Designing a minibinder for the ISPpu9 transposase

The target is the ISPpu9 transposase, or possibly a single domain of it. The site of interest combines helices and loops from near the start of the chain with others from its later part.

Target sequence: MAEAKSKLKIINPDAAGIDIGSTVHYVCVPEGRDKQHIQKFGCFTVDLHNLAKWLKKCQVRTVAMESTGVYWIPLFQILESYKFEVKLVNARHVKNVPGRKSDVQDCQWLQQLHSYGLLQGSFRPENLFKISER

Starting binder, 74 residues: QPEFVTRKEFRKELKEFRKFVRENPEMGYENPYENIRILFEETDSPYFLQGLFDIMKGLLPQYKEEAEAAKAAQ

Co-folded model of the target and the binder:
């Protein structure tokens, strides 16, 4: 595993992963951006603003988040208002990965997949819209 | 629960991805391809292999759409 990680190419170096919950969200940023690169935040509006501010402090530019139910929607709206690029992820890809048994591990995996450029994104309309605007 | 993807099935799809990357060298798909190949070669877990396969199967059609759109814009 450590040797494989040294061969892997970082495509999105400023990527975060967010695991959405009904009461808390777990957020993983690249190692070294904070003393605790994994943190949890509540679901009230003030907590979501604190989450976004922490991402800015950590110099995150692009976020991958797993959509589960409807609890992702308020966070998505707040992240857009802070001008983050947000990629919504099919939960099926996350659930099939071995060793992922916790929300902490889920947000770490999302962060890793995003940093390696391996997430299928529902957030790609700009390429097609830019072409059609010509 | 369906059967896991075999390594033979995975290699077949990976070979198609490699061909696509070679046909579109300016698009920058070589790094995602190499990351998938490395992860495939380093795992013995059928669960991980299936998850990685599902990721690859989703990415390749999107990349093909992007490459076609870029050609149409030239």
């Amino acid at each position: 595993m450590a040797e494989a990680k040294s061969k892997l190419k970082i495509i999105n170096p400023d990527a975060a992963g967010i695991d959405i919950g009904s009461t808390v969200h777990y957020v993983c940023v690249p190692e070294g951006r904070d003393k605790q690169h994994i943190q949890k935040f509540g679901c009230f509006t003030v907590d979501l603003h604190n989450l976004a501010k922490w991402l800015k402090k950590c110099q995150v530019r692009t976020v991958a988040m797993e959509s589960t139910g409807v609890y992702w929607i308020p966070l998505f709206q707040i992240l857009e208002s802070y001008k983050f690029e947000v990629k919504l992820v099919n939960a099926r890809h996350v659930k099939n990965v071995p060793g992922r048994k916790s929300d902490v591990q889920d947000c770490q995996w999302l962060q890793q997949l995003h940093s390696y450029g391996l997430l299928q994104g529902s957030f790609r309309p700009e390429n097609l819209f830019k072409i059609s605007e010509r | 629960q369906p059967e896991f993807v075999t390594r033979k099935e995975f290699r077949k799809e990976l070979k198609e991805f490699r061909k696509f990357v070679r046909e579109n060298p300016e698009m920058g798909y070589e790094n995602p391809y190499e990351n998938i190949r490395i992860l495939f070669e380093e795992t013995d877990s059928p669960y991980f292999l299936q998850g990685l396969f599902d990721i690859m199967k989703g990415l390749l059609p999107q990349y093909k759409e992007e490459a076609e759109a870029a050609k149409a814009a030239q």

All structures and binding outcomes here come from computation, and none from measurement. Each round alters the parent, meaning the best binder so far, and residues belong to the binder unless assigned to the target. The starting design cannot be placed reliably on the target, so its contacts are unknown.

The first round makes L39->F + F48->L, in helices 2 and 3. Is this variant predicted to be a stronger binder? No, it binds about as well in the model, and the parent stays. F39 rests against target M1, L8, Y116 and L118, while L48 meets target M1, V97 and W109. Both find largely hydrophobic partners, but these contacts don't explain the tie.

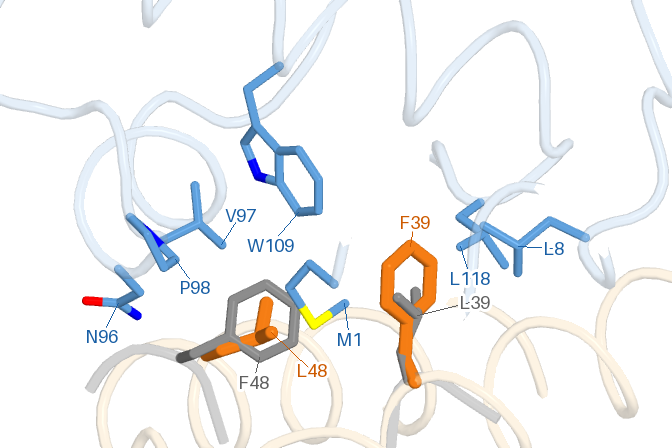
L39->F + F48->L, with old side chains in gray, new ones in orange, and target residues including L8, V97, W109 and L118 in blue. In every panel, a dashed line is a polar contact in that particular model; the description keeps to bonds found in a majority of the models.

Q62->E + A69->P alters two helix 3 residues with no known partners. How does it stack up against the parent on predicted binding? Roughly level, so neither change is kept. Proline usually disrupts a helix, but with the binder's placement still uncertain, any such cost may be hard to see.

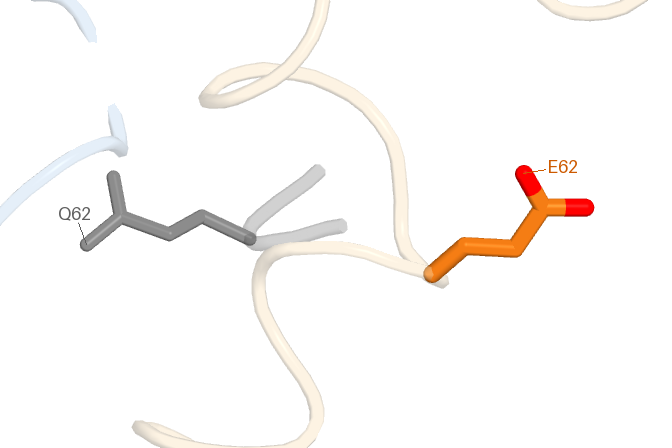
Q62->E, with the old binder overlaid on the new pose and no target residue near enough to draw.

I38->Y trades a branched side chain in helix 2 for an aromatic ring. Can it out-bind the parent in the model? No, it ties, and I38 stays. The extra surface brings no dependable binding position.

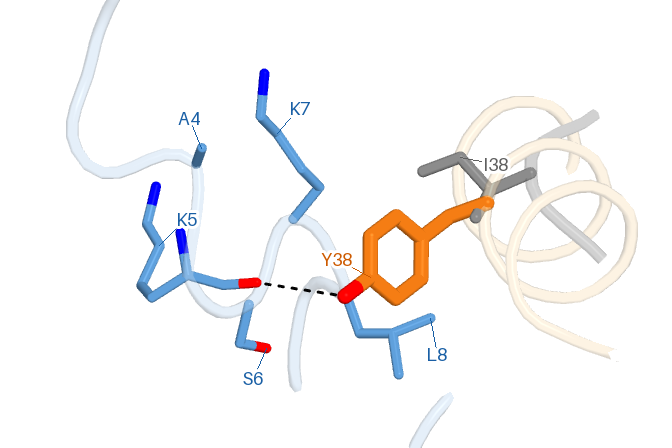
I38->Y beside target A4, K5, S6, K7 and L8.

L39->Y + D54->S enlarges a helix 2 side chain and removes a negative charge from helix 3. Is the pair predicted to help, hurt or be neutral? It hurts and is dropped. The complex remains ill defined, and the loss cannot be assigned to either change.

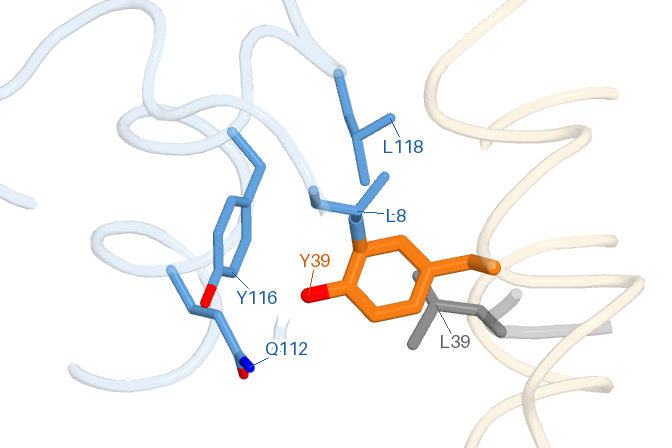
L39->Y among target L8, Q112, Y116 and L118.

A73->V adds a little bulk at the end of helix 3. Is a stronger binder expected? No, predicted binding is about the same, and A73 stays. The variant has no settled position from which to read contacts.

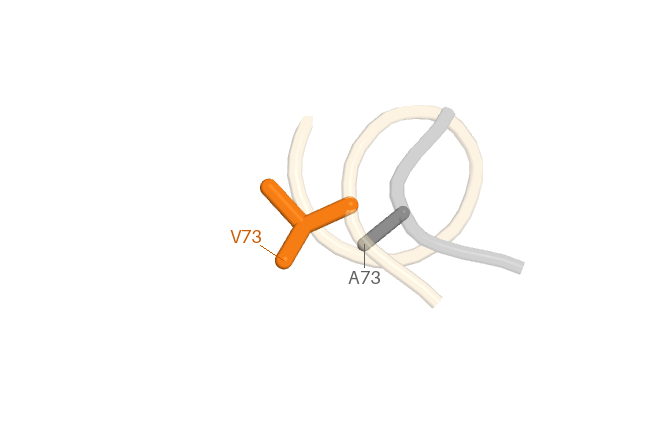
A73->V, with the old binder superimposed on the new pose and no target residue in drawing range.

L59->N + A73->Q replaces two nonpolar side chains in helix 3 with amides. Where does its computed binding stand against the parent's? About even, so the parent is unchanged. Placement is still unreliable, and there may be little organized interface to lose.

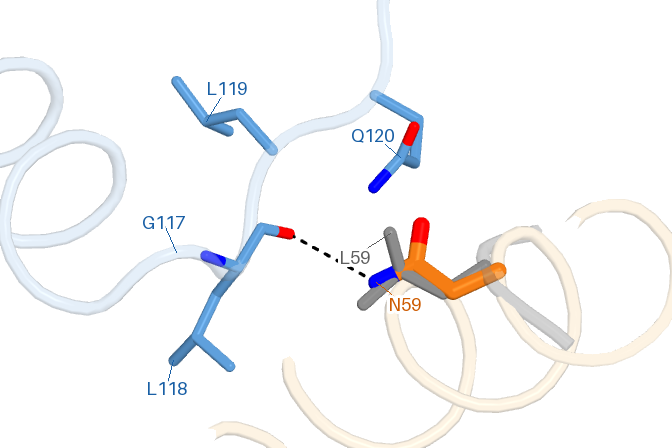
L59->N alongside target G117, L118, L119 and Q120.

N35->D turns a neutral amide in helix 2 into an acid of similar shape. Can this variant beat the parent's predicted binding? No, it falls short, and N35 stays. Aspartate adds charge and loses the side chain's ability to donate hydrogen bonds. Either could matter, though no trustworthy contacts show which.

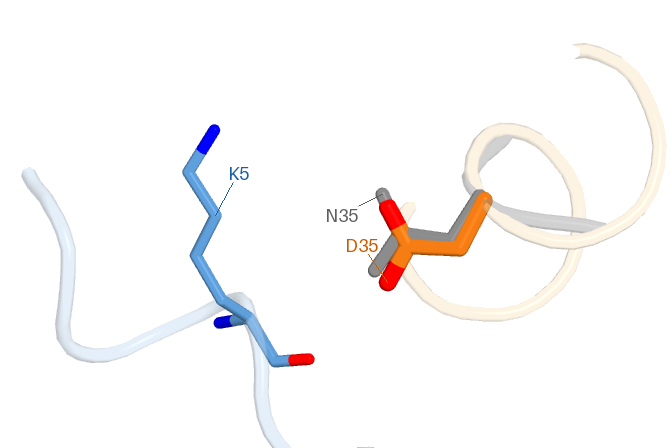
N35->D near target K5, with the old binder overlaid on the new pose.

I55->K puts a positive charge at a hydrophobic position in helix 3. Does it help modelled binding, hurt it or leave it alone? It hurts and is discarded. The position may need a nonpolar side chain, since burying a charge is costly, but the structure is too uncertain to confirm that.

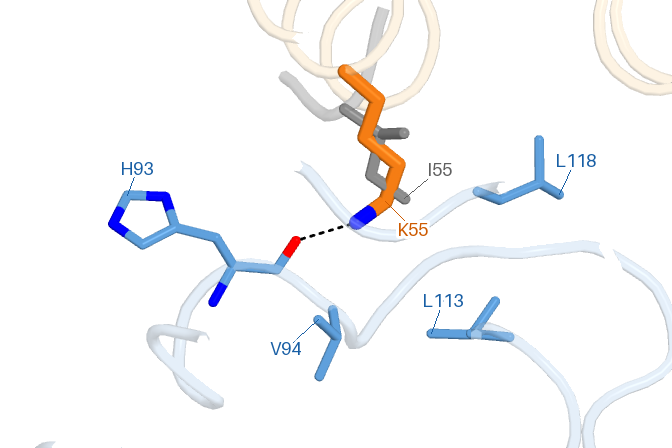
I55->K with target H93, V94, L113 and L118.

L39->Q + S45->I makes a helix 2 position polar and a loop position hydrophobic. Is the predicted binder stronger? No, it is weaker, and the parent stays. Both polar replacements of L39 have now appeared in losing variants, whereas the phenylalanine variant ties. That hints at a nonpolar preference, although each comes with a second change and this variant has no reliable contacts.

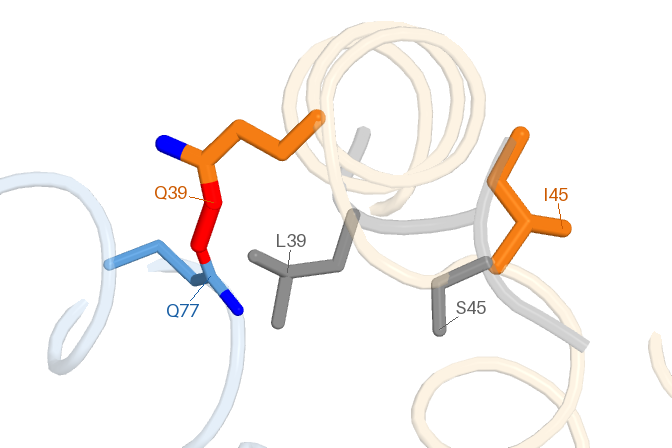
L39->Q + S45->I with target Q77, the old binder superimposed on the new pose.

I55->Y + A69->N brings a ring and an amide into helix 3. How does it compare with the parent on predicted binding? It comes in behind and is dropped, again without a clear placement. Lysine and tyrosine both have polar tips and reach farther than isoleucine, so position 55 may prefer something compact and nonpolar, though A69->N could also be responsible.

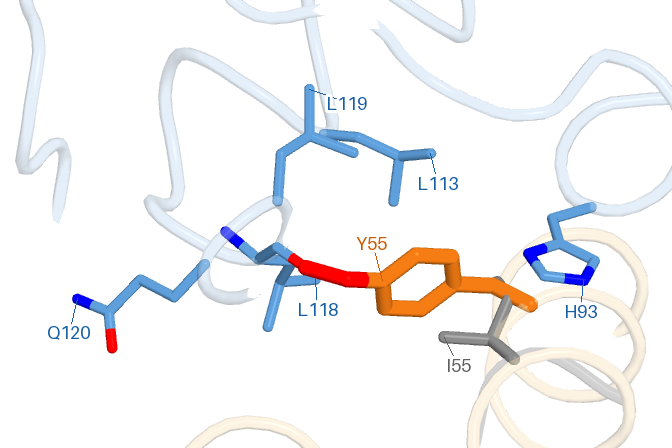
I55->Y with target H93, L113, L118, L119 and Q120.

D54->R reverses the charge of a helix 3 residue with no known partner. Can it out-bind the parent in the prediction? Yes, it can, and it becomes the parent. The binder now has a defined position, in which R54 only grazes target N96. So light a contact hardly explains the gain. The long arginine may reach polar groups that aspartate cannot, and simply removing the acid seems insufficient, given the loss with L39->Y + D54->S.

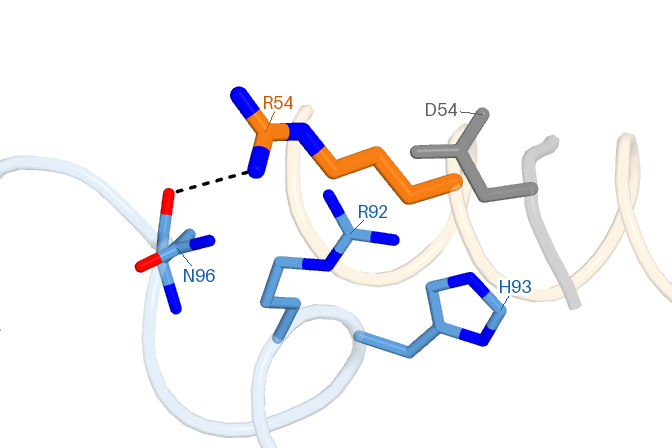
D54->R near target R92, H93 and N96.

F48->Y adds a hydroxyl to a helix 3 ring that lies against target W109. Is its predicted effect helpful, harmful or neutral? Helpful, and the change is carried forward. Y48 keeps the contact with target W109 and forms a hydrogen bond to target Q112. The likely benefit is a polar anchor gained without giving up aromatic packing.

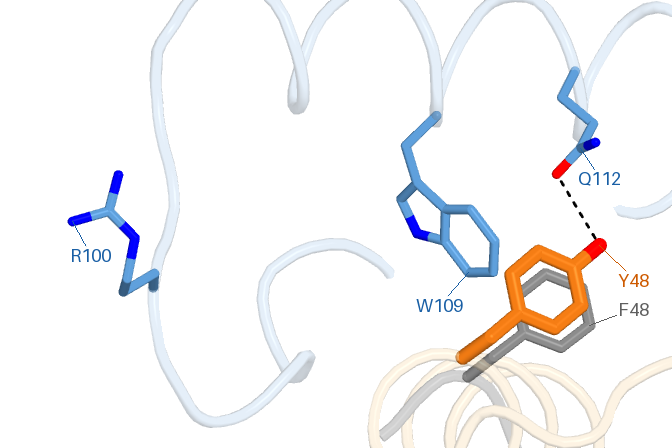
F48->Y with target R100, W109 and Q112.

N31->P + P32->Q moves a proline one place earlier in helix 2. In the parent, N31 contacts target K9 and I11, while P32 just brushes target G117 and L118. Is the variant computed to bind more strongly? Yes, and both changes join the parent. P31 stays against target K9, and Q32 settles against target I11 and L118, although Y47 loses its contact with target P98. Proline often suits the start of a helix, and glutamine may reach the target's loops more easily, but their contributions cannot be separated.

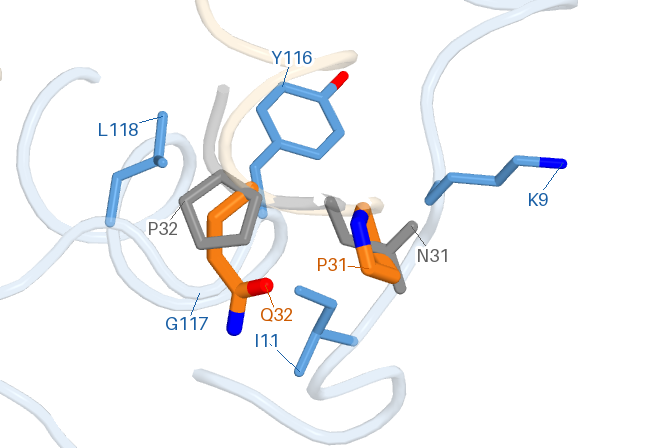
N31->P + P32->Q beside target K9, I11, Y116, G117 and L118.

I36->V + T43->V shortens a helix 2 residue resting on target L118 and removes the hydroxyl from a loop residue with no consistent target partner. How does predicted binding measure up to the parent's? It falls behind, and the pair is dropped. V36 still meets target L118, while V43 finds no lasting contact. E42 gains a salt bridge to target K7, and Y47 shifts from target V97 to target P98 and G99. The shorter V36 may cover the target's leucine less well, and the new contacts evidently do not make up for what is lost.

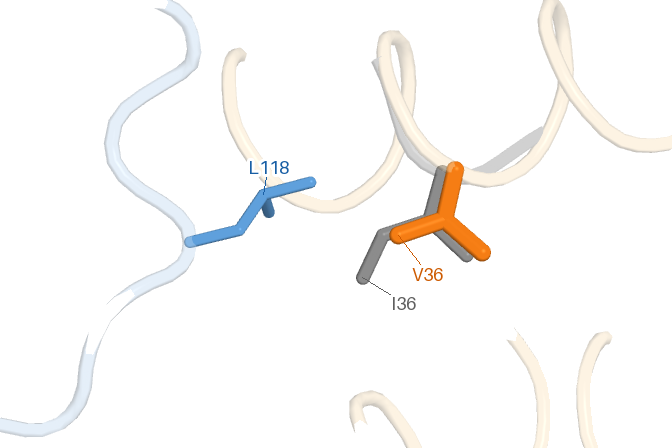
I36->V next to target L118.

Y63->L replaces a helix 3 ring that only skims target G117. Can the variant outdo the parent on modelled binding? No, it falls short, and Y63 stays. L63 makes glancing contact with target Q120, and I55 loses touch with target V94. The tyrosine may help position helix 3, which would let it matter despite so little direct contact.

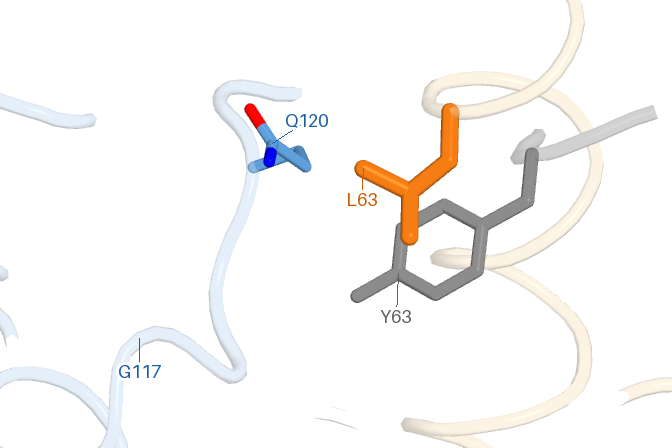
Y63->L near target G117 and Q120.

T43->V + Q62->K alters the loop and helix 3. T43 has no regular partner, whereas Q62 lies against target Q120 and hydrogen-bonds to the backbone of target G121. Does the pair help, hurt or make no difference to predicted binding? It helps and becomes the parent. V43 and L39 now reach target W109, and Y47 and Y48 gain contact with target N96. K62 only brushes target Q120, Y48 loses its hydrogen bond to target Q112, and I55 leaves target V94.

Closer hydrophobic packing around the target's tryptophan plausibly outweighs these losses, though neither change is tested alone. The result also casts suspicion on I36->V in the earlier pair, and suggests that losing target V94 does not by itself explain the Y63->L outcome.

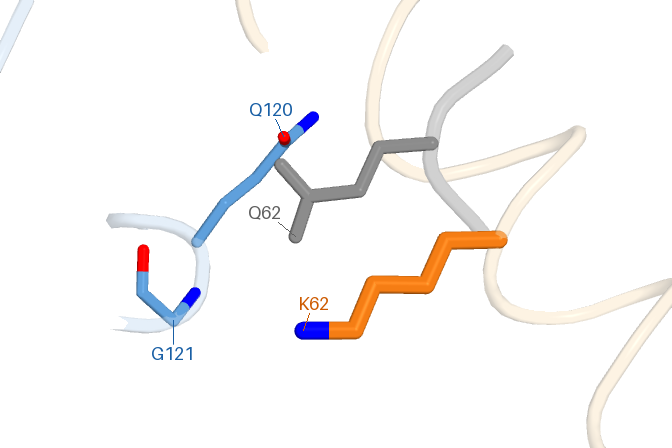
Q62->K beside target Q120 and G121.

Y47->F + L59->A trims two helix 3 side chains. Y47 sits against target N96 and V97, and L59 against target L118 and Q120. Is this a stronger binder in the model? No, it is predicted to be far weaker, and the parent stays. F47 keeps the same partners, but A59 loses target L118 and scarcely reaches target Q120. Elsewhere, L39 leaves target Y116, V43 leaves target W109, and Y48 loses a hydrogen bond to the backbone of target Q105. New contacts from P31 to target I11 and from Y63 to target Q120 do not compensate.

A gap left by the leucine may unsettle the whole interface, though the missing Y47 hydroxyl could contribute. The earlier tie involving L59->N arose in a parent with no defined interface to disturb.

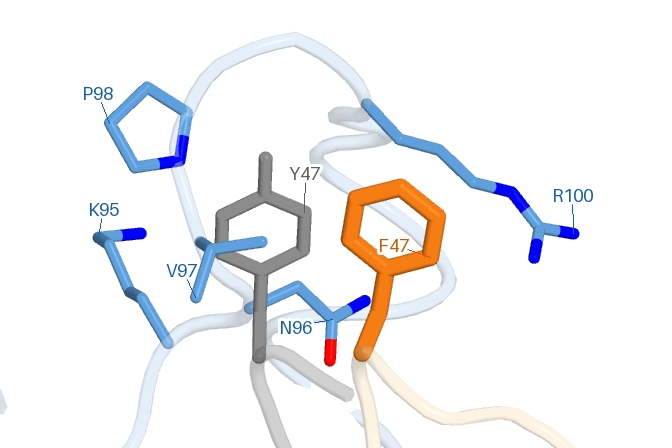
Y47->F with target K95, N96, V97, P98 and R100.

The best design overall carries N31->P + P32->Q + T43->V + F48->Y + D54->R + Q62->K. It is predicted to bind far better than the start, and its interface is modelled with confidence.

Final binder: QPEFVTRKEFRKELKEFRKFVRENPEMGYEPQYENIRILFEEVDSPYYLQGLFRIMKGLLPKYKEEAEAAKAAQ

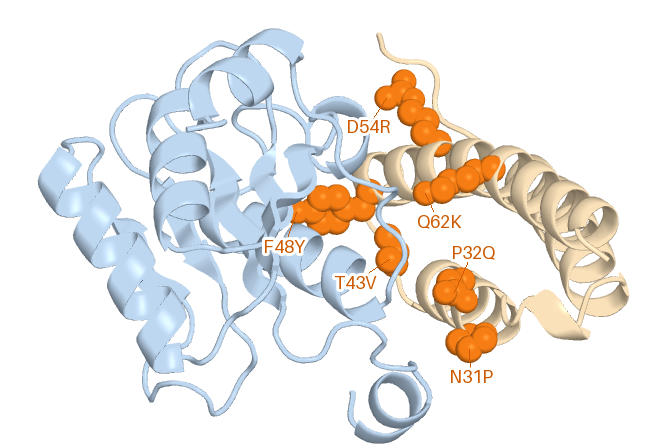
The whole final complex, with the target in pale blue, the binder in pale orange, and side chains that differ from the start as orange spheres.

The predictions favor a binder that covers the hydrophobic surface around target L118 and W109. I36, I55 and L59 surround target L118, with I55 also meeting target H93 and L113, and sizeable aliphatic side chains appear to suit these positions. L39 spans target L8, W109 and Y116, and the nonpolar V43 joins it on the tryptophan.

Polar groups anchor this packing. Position 48 favors tyrosine, which in the final model lies on target K95, N96 and W109 and hydrogen-bonds to target D106 and the backbones of target Q105 and D106. Position 54 favors arginine, which rests on target H93 and bonds to the backbone of target R92. N35 bonds to the backbones of target K9 and Y116, which may be why an amide fares better there than an acid. P31, Q32, I38 and E42 extend the contact along helix 2, while Y47 covers target N96 and V97.

The predictions argue against aspartate at binder position 35, lysine at 55 and leucine at 63. Less certainly, because the changes come in pairs, they also argue against polar groups at 39, tyrosine at 55, a shorter side chain at 36, and trimming Y47 and L59 together.